# A nanobody interface on adenylyl-sulfate kinase

A helical tyrosine, set among acidic side chains and nonpolar loop residues, marks this site on adenylyl-sulfate kinase from Legionellaceae. All structures and binding effects described here are model predictions, and experiments might show otherwise.

Target sequence: MLIIFGGLPGTGKTTIAKQLAQTIQAVYLRIDTIEQVLQHSKLISADCLGPEGYLIAYELAKDNLALGLKVVADSVNPIDITRNDWLTVAQHVGVPSLAIEVICSNQTEHRRRVEERTADIEHHVLPTWQEVMDKDYQPWDNVDLQLDTAVLSVEENVKKIIDLLPY

Starting nanobody: EVQLVESGGGLVQPGGSLTLSCAASGSTSRIYIMAWYRQAPGKKRELVAGIYFDGRAVYADSVKGRFTISRDNAKNSVYLQMNSLRAEDTAVYYCAVVTSGVGELAHWGQGTLVTVSS

Folding the sequences together gives this model.
Amino acid sequence: MLIIFGGLPGTGKTTIAKQLAQTIQAVYLRIDTIEQVLQHSKLISADCLGPEGYLIAYELAKDNLALGLKVVADSVNPIDITRNDWLTVAQHVGVPSLAIEVICSNQTEHRRRVEERTADIEHHVLPTWQEVMDKDYQPWDNVDLQLDTAVLSVEENVKKIIDLLPY
Amino acid sequence: EVQLVESGGGLVQPGGSLTLSCAASGSTSRIYIMAWYRQAPGKKRELVAGIYFDGRAVYADSVKGRFTISRDNAKNSVYLQMNSLRAEDTAVYYCAVVTSGVGELAHWGQGTLVTVSS
Repeated sequence: MLIIFGGLPGTGKTTIAKQLAQTIQAVYLRIDTIEQVLQHSKLISADCLGPEGYLIAYELAKDNLALGLKVVADSVNPIDITRNDWLTVAQHVGVPSLAIEVICSNQTEHRRRVEERTADIEHHVLPTWQEVMDKDYQPWDNVDLQLDTAVLSVEENVKKIIDLLPY
Repeated sequence: EVQLVESGGGLVQPGGSLTLSCAASGSTSRIYIMAWYRQAPGKKRELVAGIYFDGRAVYADSVKGRFTISRDNAKNSVYLQMNSLRAEDTAVYYCAVVTSGVGELAHWGQGTLVTVSS
């Protein structure tokens, strides 16, 4: 099974995705981690970074899904093109998928989280509030589950995901 | 910072053709996904066509066979050739790109108006 996360920076998406992956013992893939390693190694300069994070994550997901492992994919998924690419990974392997959007409906709290958080990946440059709010995220109309971190705790949100997983 | 400049919109008769262009400039030289979206009055913004760095393209069902997306990676530019235009193609057309690094945010242009009217 492929579990696909999407959501703006500062919504709590990565916290939920990591806790879910730990609870169900899934492979956790985060595009930001791959990209930060590429940039930090100086193999690819910051202004030359291209599709490598996505392509590496897709191939690692395919390999692990083909082994029968659960995979949690942690990325923003800001438009339907990237969302459909993840669905294609699951279809290629012939496994089910679950698409999860994480939001924070309290805009004051969302802004605070964006402005006050620190990077959990060394050298990761975090977006500004203006970059988050500049209409950079397309509404996700066909998501299987929408989670609101302004309403429920991380643990409660993880339980909602687990309740939808097949045996 | 990625900046998007769209051009090529205008008034055209049904059955006519237009070419939209979008040039991306800024800190990223290798843009993974470039796309065209459109928004008609009272409707949500919808995908028209997208194109990957390797040239693979995707299209909305409503435009397949009539529209062609292409990109020039050296110029960081994306183009939409629109043929056999219909009244229902009337919309503001937006260029969008997905970049790497800063939170995987989508970037949108200001839009260019296409009006299909006799």

Numbering is sequential along each chain, not by antibody convention. Each mutant is compared with the parent sequence, the best nanobody so far.

## CDR3 beside target D32 and E35

When it comes to Y52->H + E104->N, predicted binding gets better. In CDR3, E104 places a negative charge near target D32, whereas neutral N104 hydrogen-bonds to target E35 and Y54. In CDR2, H52 keeps tyrosine's hydrogen bond to target D85, which gains a salt bridge from binder R56. Relief of repulsion is plausible, but either substitution could be responsible. Both are carried forward.

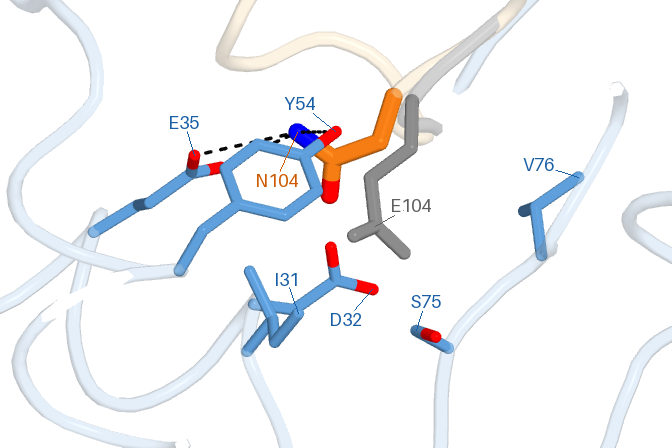
E104->N near target D32, E35 and Y54, with the old side chain gray, the new orange and the target blue. Dashes in these pictures mark polar contacts in a single prediction; a bond that most other predictions lack is treated as absent in the text.

As far as predicted binding goes, H52->Y + N104->M is detrimental. Methionine rests against target I31, E35 and Y54 without asparagine's hydrogen bonds. Binder Y52 regains target I81, but binder R56 loses its salt bridge, so both loops give up polar contacts.

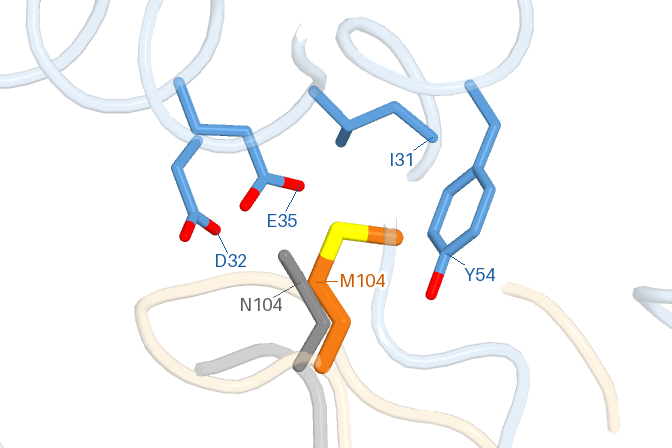
N104->M among target I31, D32, E35 and Y54.

Predicted affinity after S29->G + N104->Q is improved. The longer amide hydrogen-bonds to target D32 and E35 while touching I31, Y54 and V76. This reach may outweigh the backbone hydrogen bond to target D47 lost at CDR1 position 29. This mutant becomes the parent sequence.

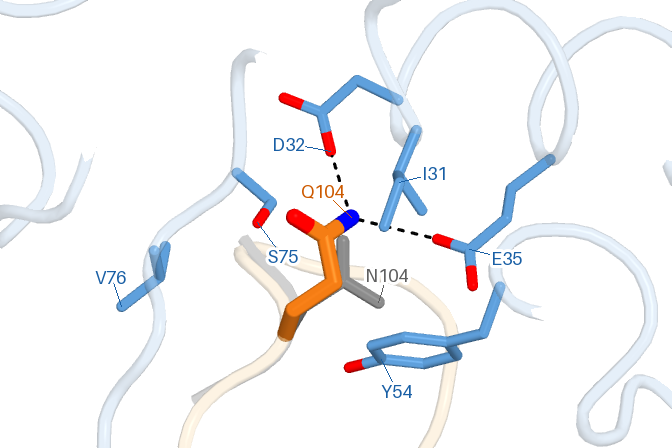
N104->Q among target I31, D32, E35, Y54 and V76.

## The surface from target L49 to Y54

With S100->F + V102->G, modelled binding gets much worse. In CDR3, phenylalanine extends onto target P51 and Y54 but forfeits serine's hydrogen bond to the target G50 backbone, while glycine abandons target P127. Binder Y32 loses target P51, suggesting competition between the rings.

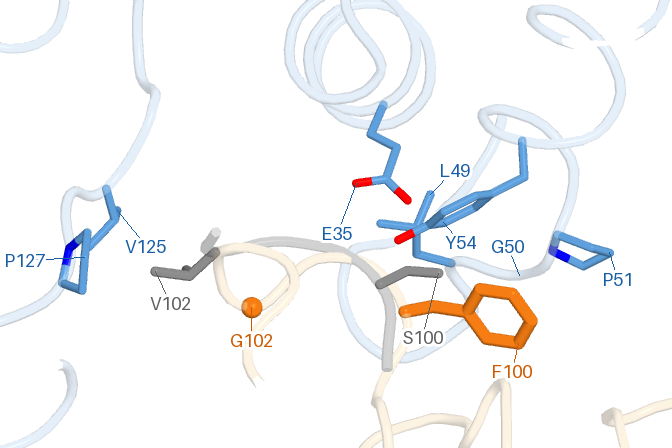
S100->F + V102->G with target G50, P51, Y54 and P127.

For predicted binding, T28->S + S100->F is strongly detrimental. S28 adds a CDR1 contact with target D47, but F100 again trades a hydrogen bond for packing, and binder Y32 loses its bond to target D85. Phenylalanine, shared with the previous mutant, is the likely liability in this background.

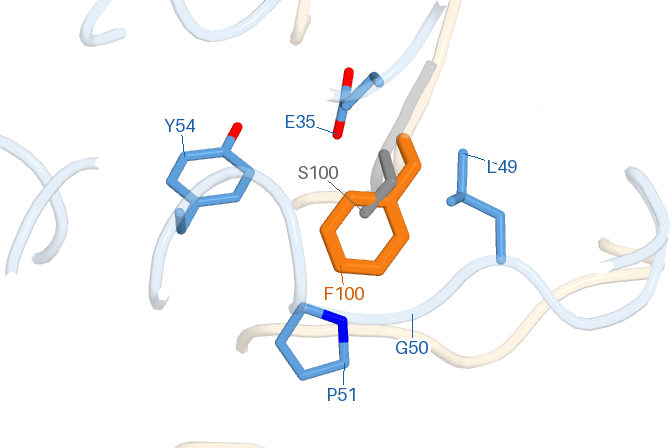
S100->F against target L49, G50, P51 and Y54.

Expected affinity after G29->Y + Y32->L is reduced. Binder Y29 gains a hydrogen bond to target Q39. Leucine preserves CDR1 packing against target P51 and Y54 but cannot replace the tyrosine hydroxyl's bond to target D85, which may matter more.

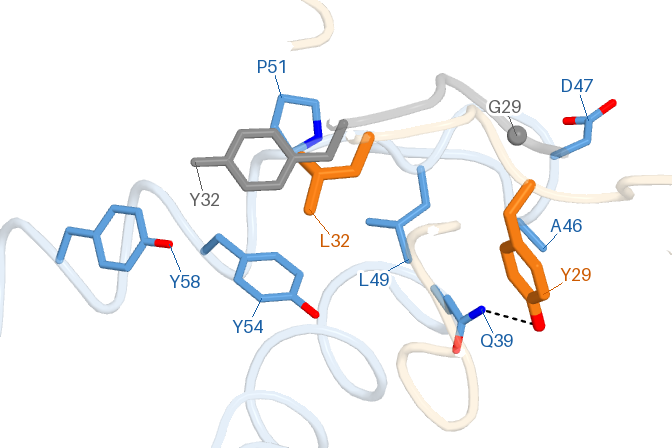
G29->Y + Y32->L with target Q39, L49, P51 and Y54.

## CDR3 between target V76 and P127

When it comes to V102->I + L105->Q, computed binding stays about where it was. Isoleucine adds target H124 and V125 to the P127 contact, while glutamine surrenders leucine's packing against target P9, V76 and K135. These effects may cancel, and neither substitution is kept.

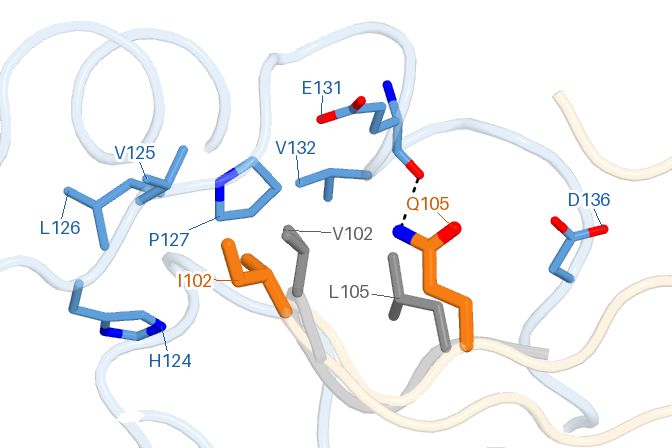
V102->I + L105->Q near target H124, V125 and P127.

As far as modelled binding goes, H52->Y + V102->G + Q104->E is detrimental. Glutamate resembles glutamine in shape, but cannot donate hydrogen bonds to target D32 and E35, and restores the like-charge pairing. Target P127 and the salt bridge from binder R56 are also released, so the cause may be shared.

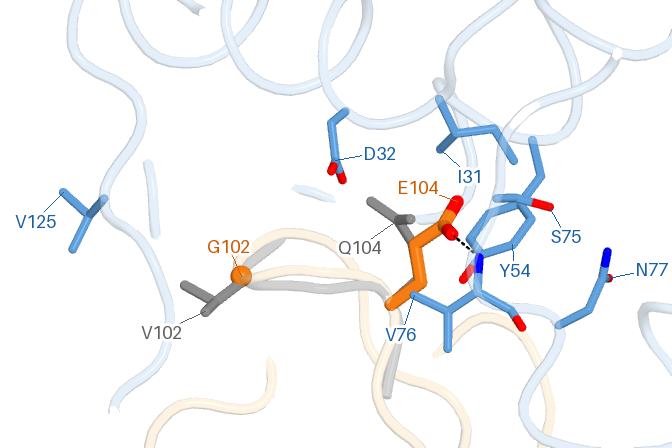
V102->G + Q104->E with target I31, D32, V76 and V125.

Predicted affinity falls after V102->F + Q104->M. Phenylalanine, like valine, contacts only target P127. Methionine lies against target Y54, P78 and T82, giving up glutamine's bonds to the acidic pair. New backbone hydrogen bonds from binder G103 apparently do not compensate.

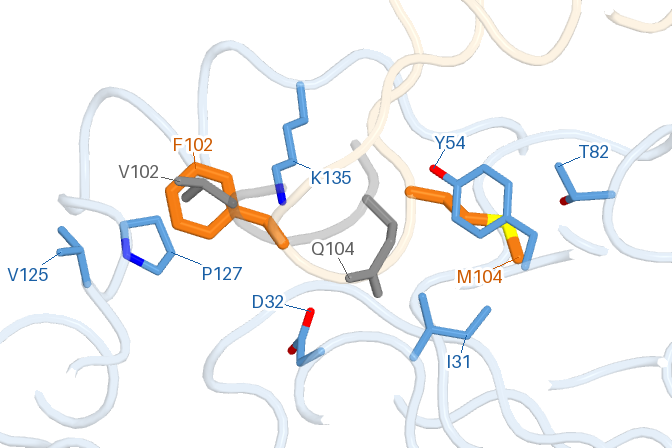
V102->F + Q104->M with target D32, Y54, T82 and P127.

## CDR1 and its neighbouring loops

With R30->V + L105->S, predicted binding gets worse. Binder R30 hydrogen-bonds to the backbone of target C48 and L49 and pairs with E52, whereas valine only grazes this loop. Serine likewise loses leucine's nonpolar contacts. Both replacements seem too short for their sites.

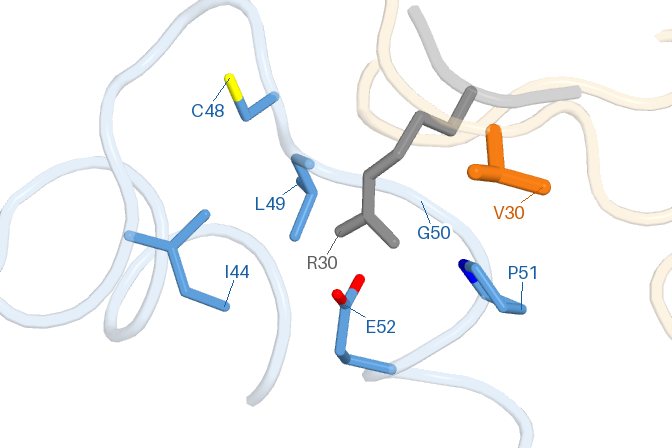
R30->V beside target C48, L49, G50 and E52.

For computed binding, R30->I + Q104->H is detrimental. Histidine preserves the hydrogen bonds to target D32 and E35, whereas isoleucine loses arginine's backbone bonds and salt bridge. Position 30 is therefore the likelier cause.

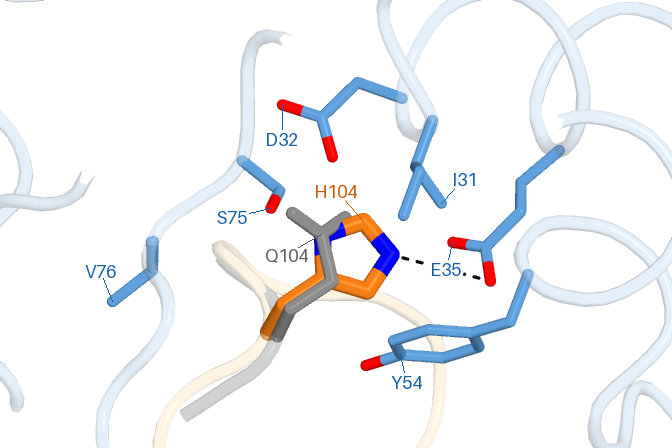
Q104->H among target I31, D32, E35 and Y54.

Modelled affinity after T28->S + Y32->R + S100->F is essentially unchanged, and the parent sequence stands. Yet T28->S + S100->F alone is far worse, which isolates arginine as the rescue. Where tyrosine hydrogen-bonds to target D85, R32 forms a salt bridge, and it also bonds to target Y54 and Y58. It leaves target P51, perhaps making room for binder F100.

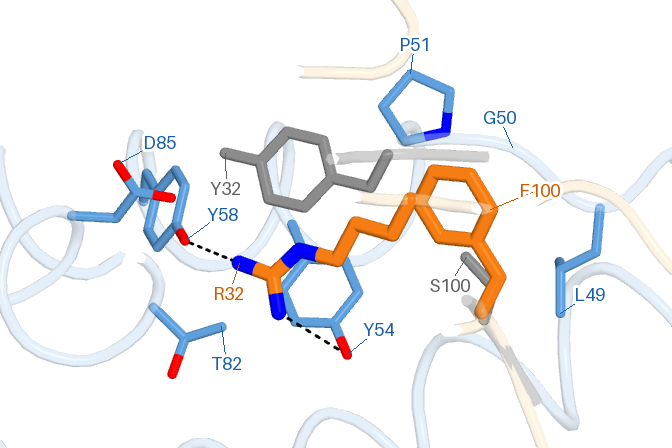
Y32->R + S100->F with target P51, Y54, Y58 and D85.

When it comes to R30->Q + R56->K, expected binding gets worse. Glutamine keeps the backbone bond to target L49 but loses C48 and the E52 salt bridge. Lysine, although positive, fails to hold target D85, suggesting that arginine's reach or geometry matters at CDR2 position 56.

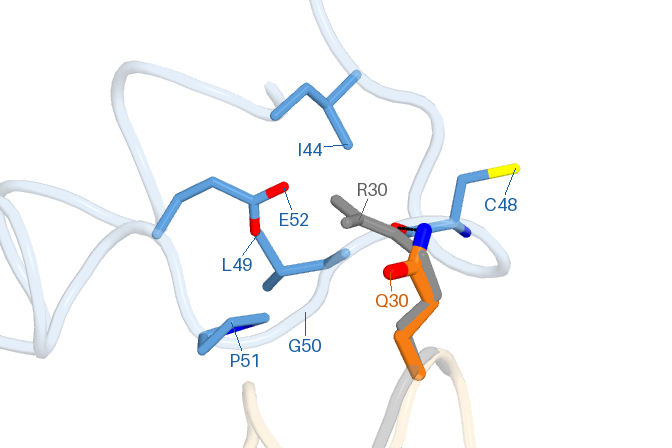
R30->Q beside target C48, L49 and E52.

As far as predicted binding goes, R30->Y + Y32->F + L105->F is strongly detrimental. All the new rings find packing, with binder F105 spreading from target P9 to P127 and V132. However, CDR1 loses its polar links to target C48, L49, E52 and D85, which nonpolar contact apparently cannot replace.

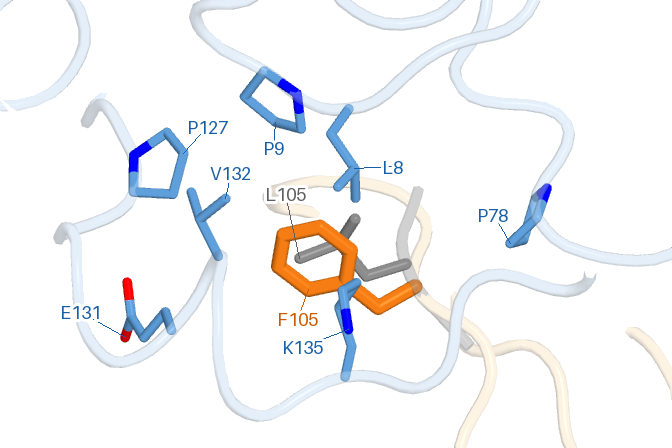
L105->F among target P9, P127, V132 and K135.

Computed affinity after I33->H + G101->K is greatly reduced. In the parent sequence, I33 touches target I81 and the G101 backbone hydrogen-bonds to target E35. The mutant cannot be placed reliably on the target, so no new contacts explain the loss.

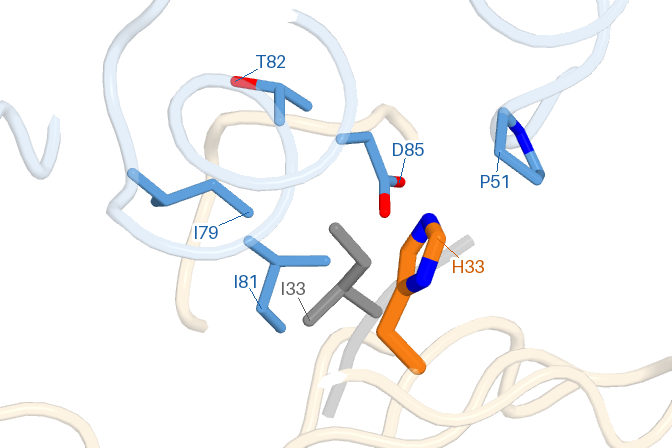
I33->H with target I79, I81, T82 and D85.

With Y32->R + S100->F + V102->G, predicted binding gets better, and all are kept. Binder R32 again engages target Y54, Y58 and D85, F100 covers target L49, G50, P51 and Y54, and G102 lets go of target P127. Since S100->F + V102->G alone is far worse, arginine makes the difference in this background too.

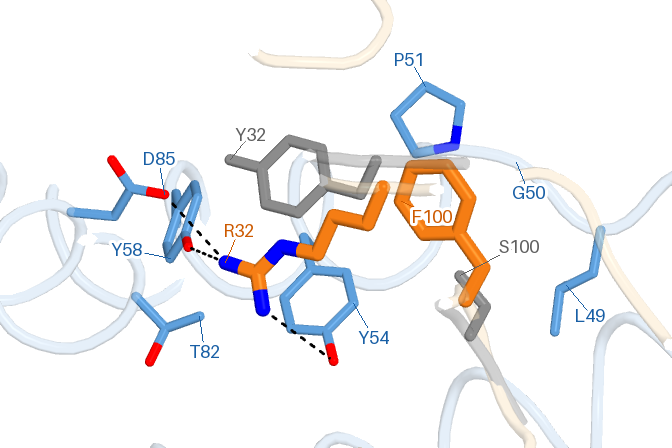
Y32->R + S100->F with target L49, P51, Y54, Y58 and D85.

## The whole interface

This last mutant is the best overall and is predicted to bind far better than the starting nanobody. It carries S29->G + Y32->R + Y52->H + S100->F + V102->G + E104->Q.

Final nanobody: EVQLVESGGGLVQPGGSLTLSCAASGSTGRIRIMAWYRQAPGKKRELVAGIHFDGRAVYADSVKGRFTISRDNAKNSVYLQMNSLRAEDTAVYYCAVVTFGGGQLAHWGQGTLVTVSS

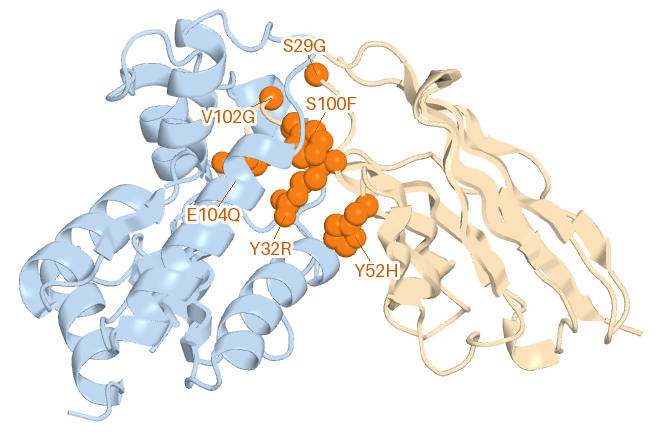
The final complex, with the target pale blue, the binder pale orange and side chains that differ from the start as orange spheres.

The predictions favor a binder that meets the target's acids with hydrogen-bond donors and positive charge. Binder position 104 suits a neutral donor, especially glutamine, beside target D32, while binder R32, H52 and R56 converge on target D85. Arginine is also preferred at binder position 30, along target C48 and L49.

Nonpolar contacts complete the modelled interface: binder I33 on target I81, V98 and W108 on target I79, and L105 on target P9. Binder F100 is favored only alongside R32, which is itself untested without F100, and position 102 can then do without a side chain.

The predictions argue against glutamate or methionine at binder position 104, F100 beside Y32, and purely nonpolar residues at 30 or 32. They also disfavor combining histidine at 33 with lysine at 101. Because the substitutions come in groups, most of these single-position preferences remain inferences.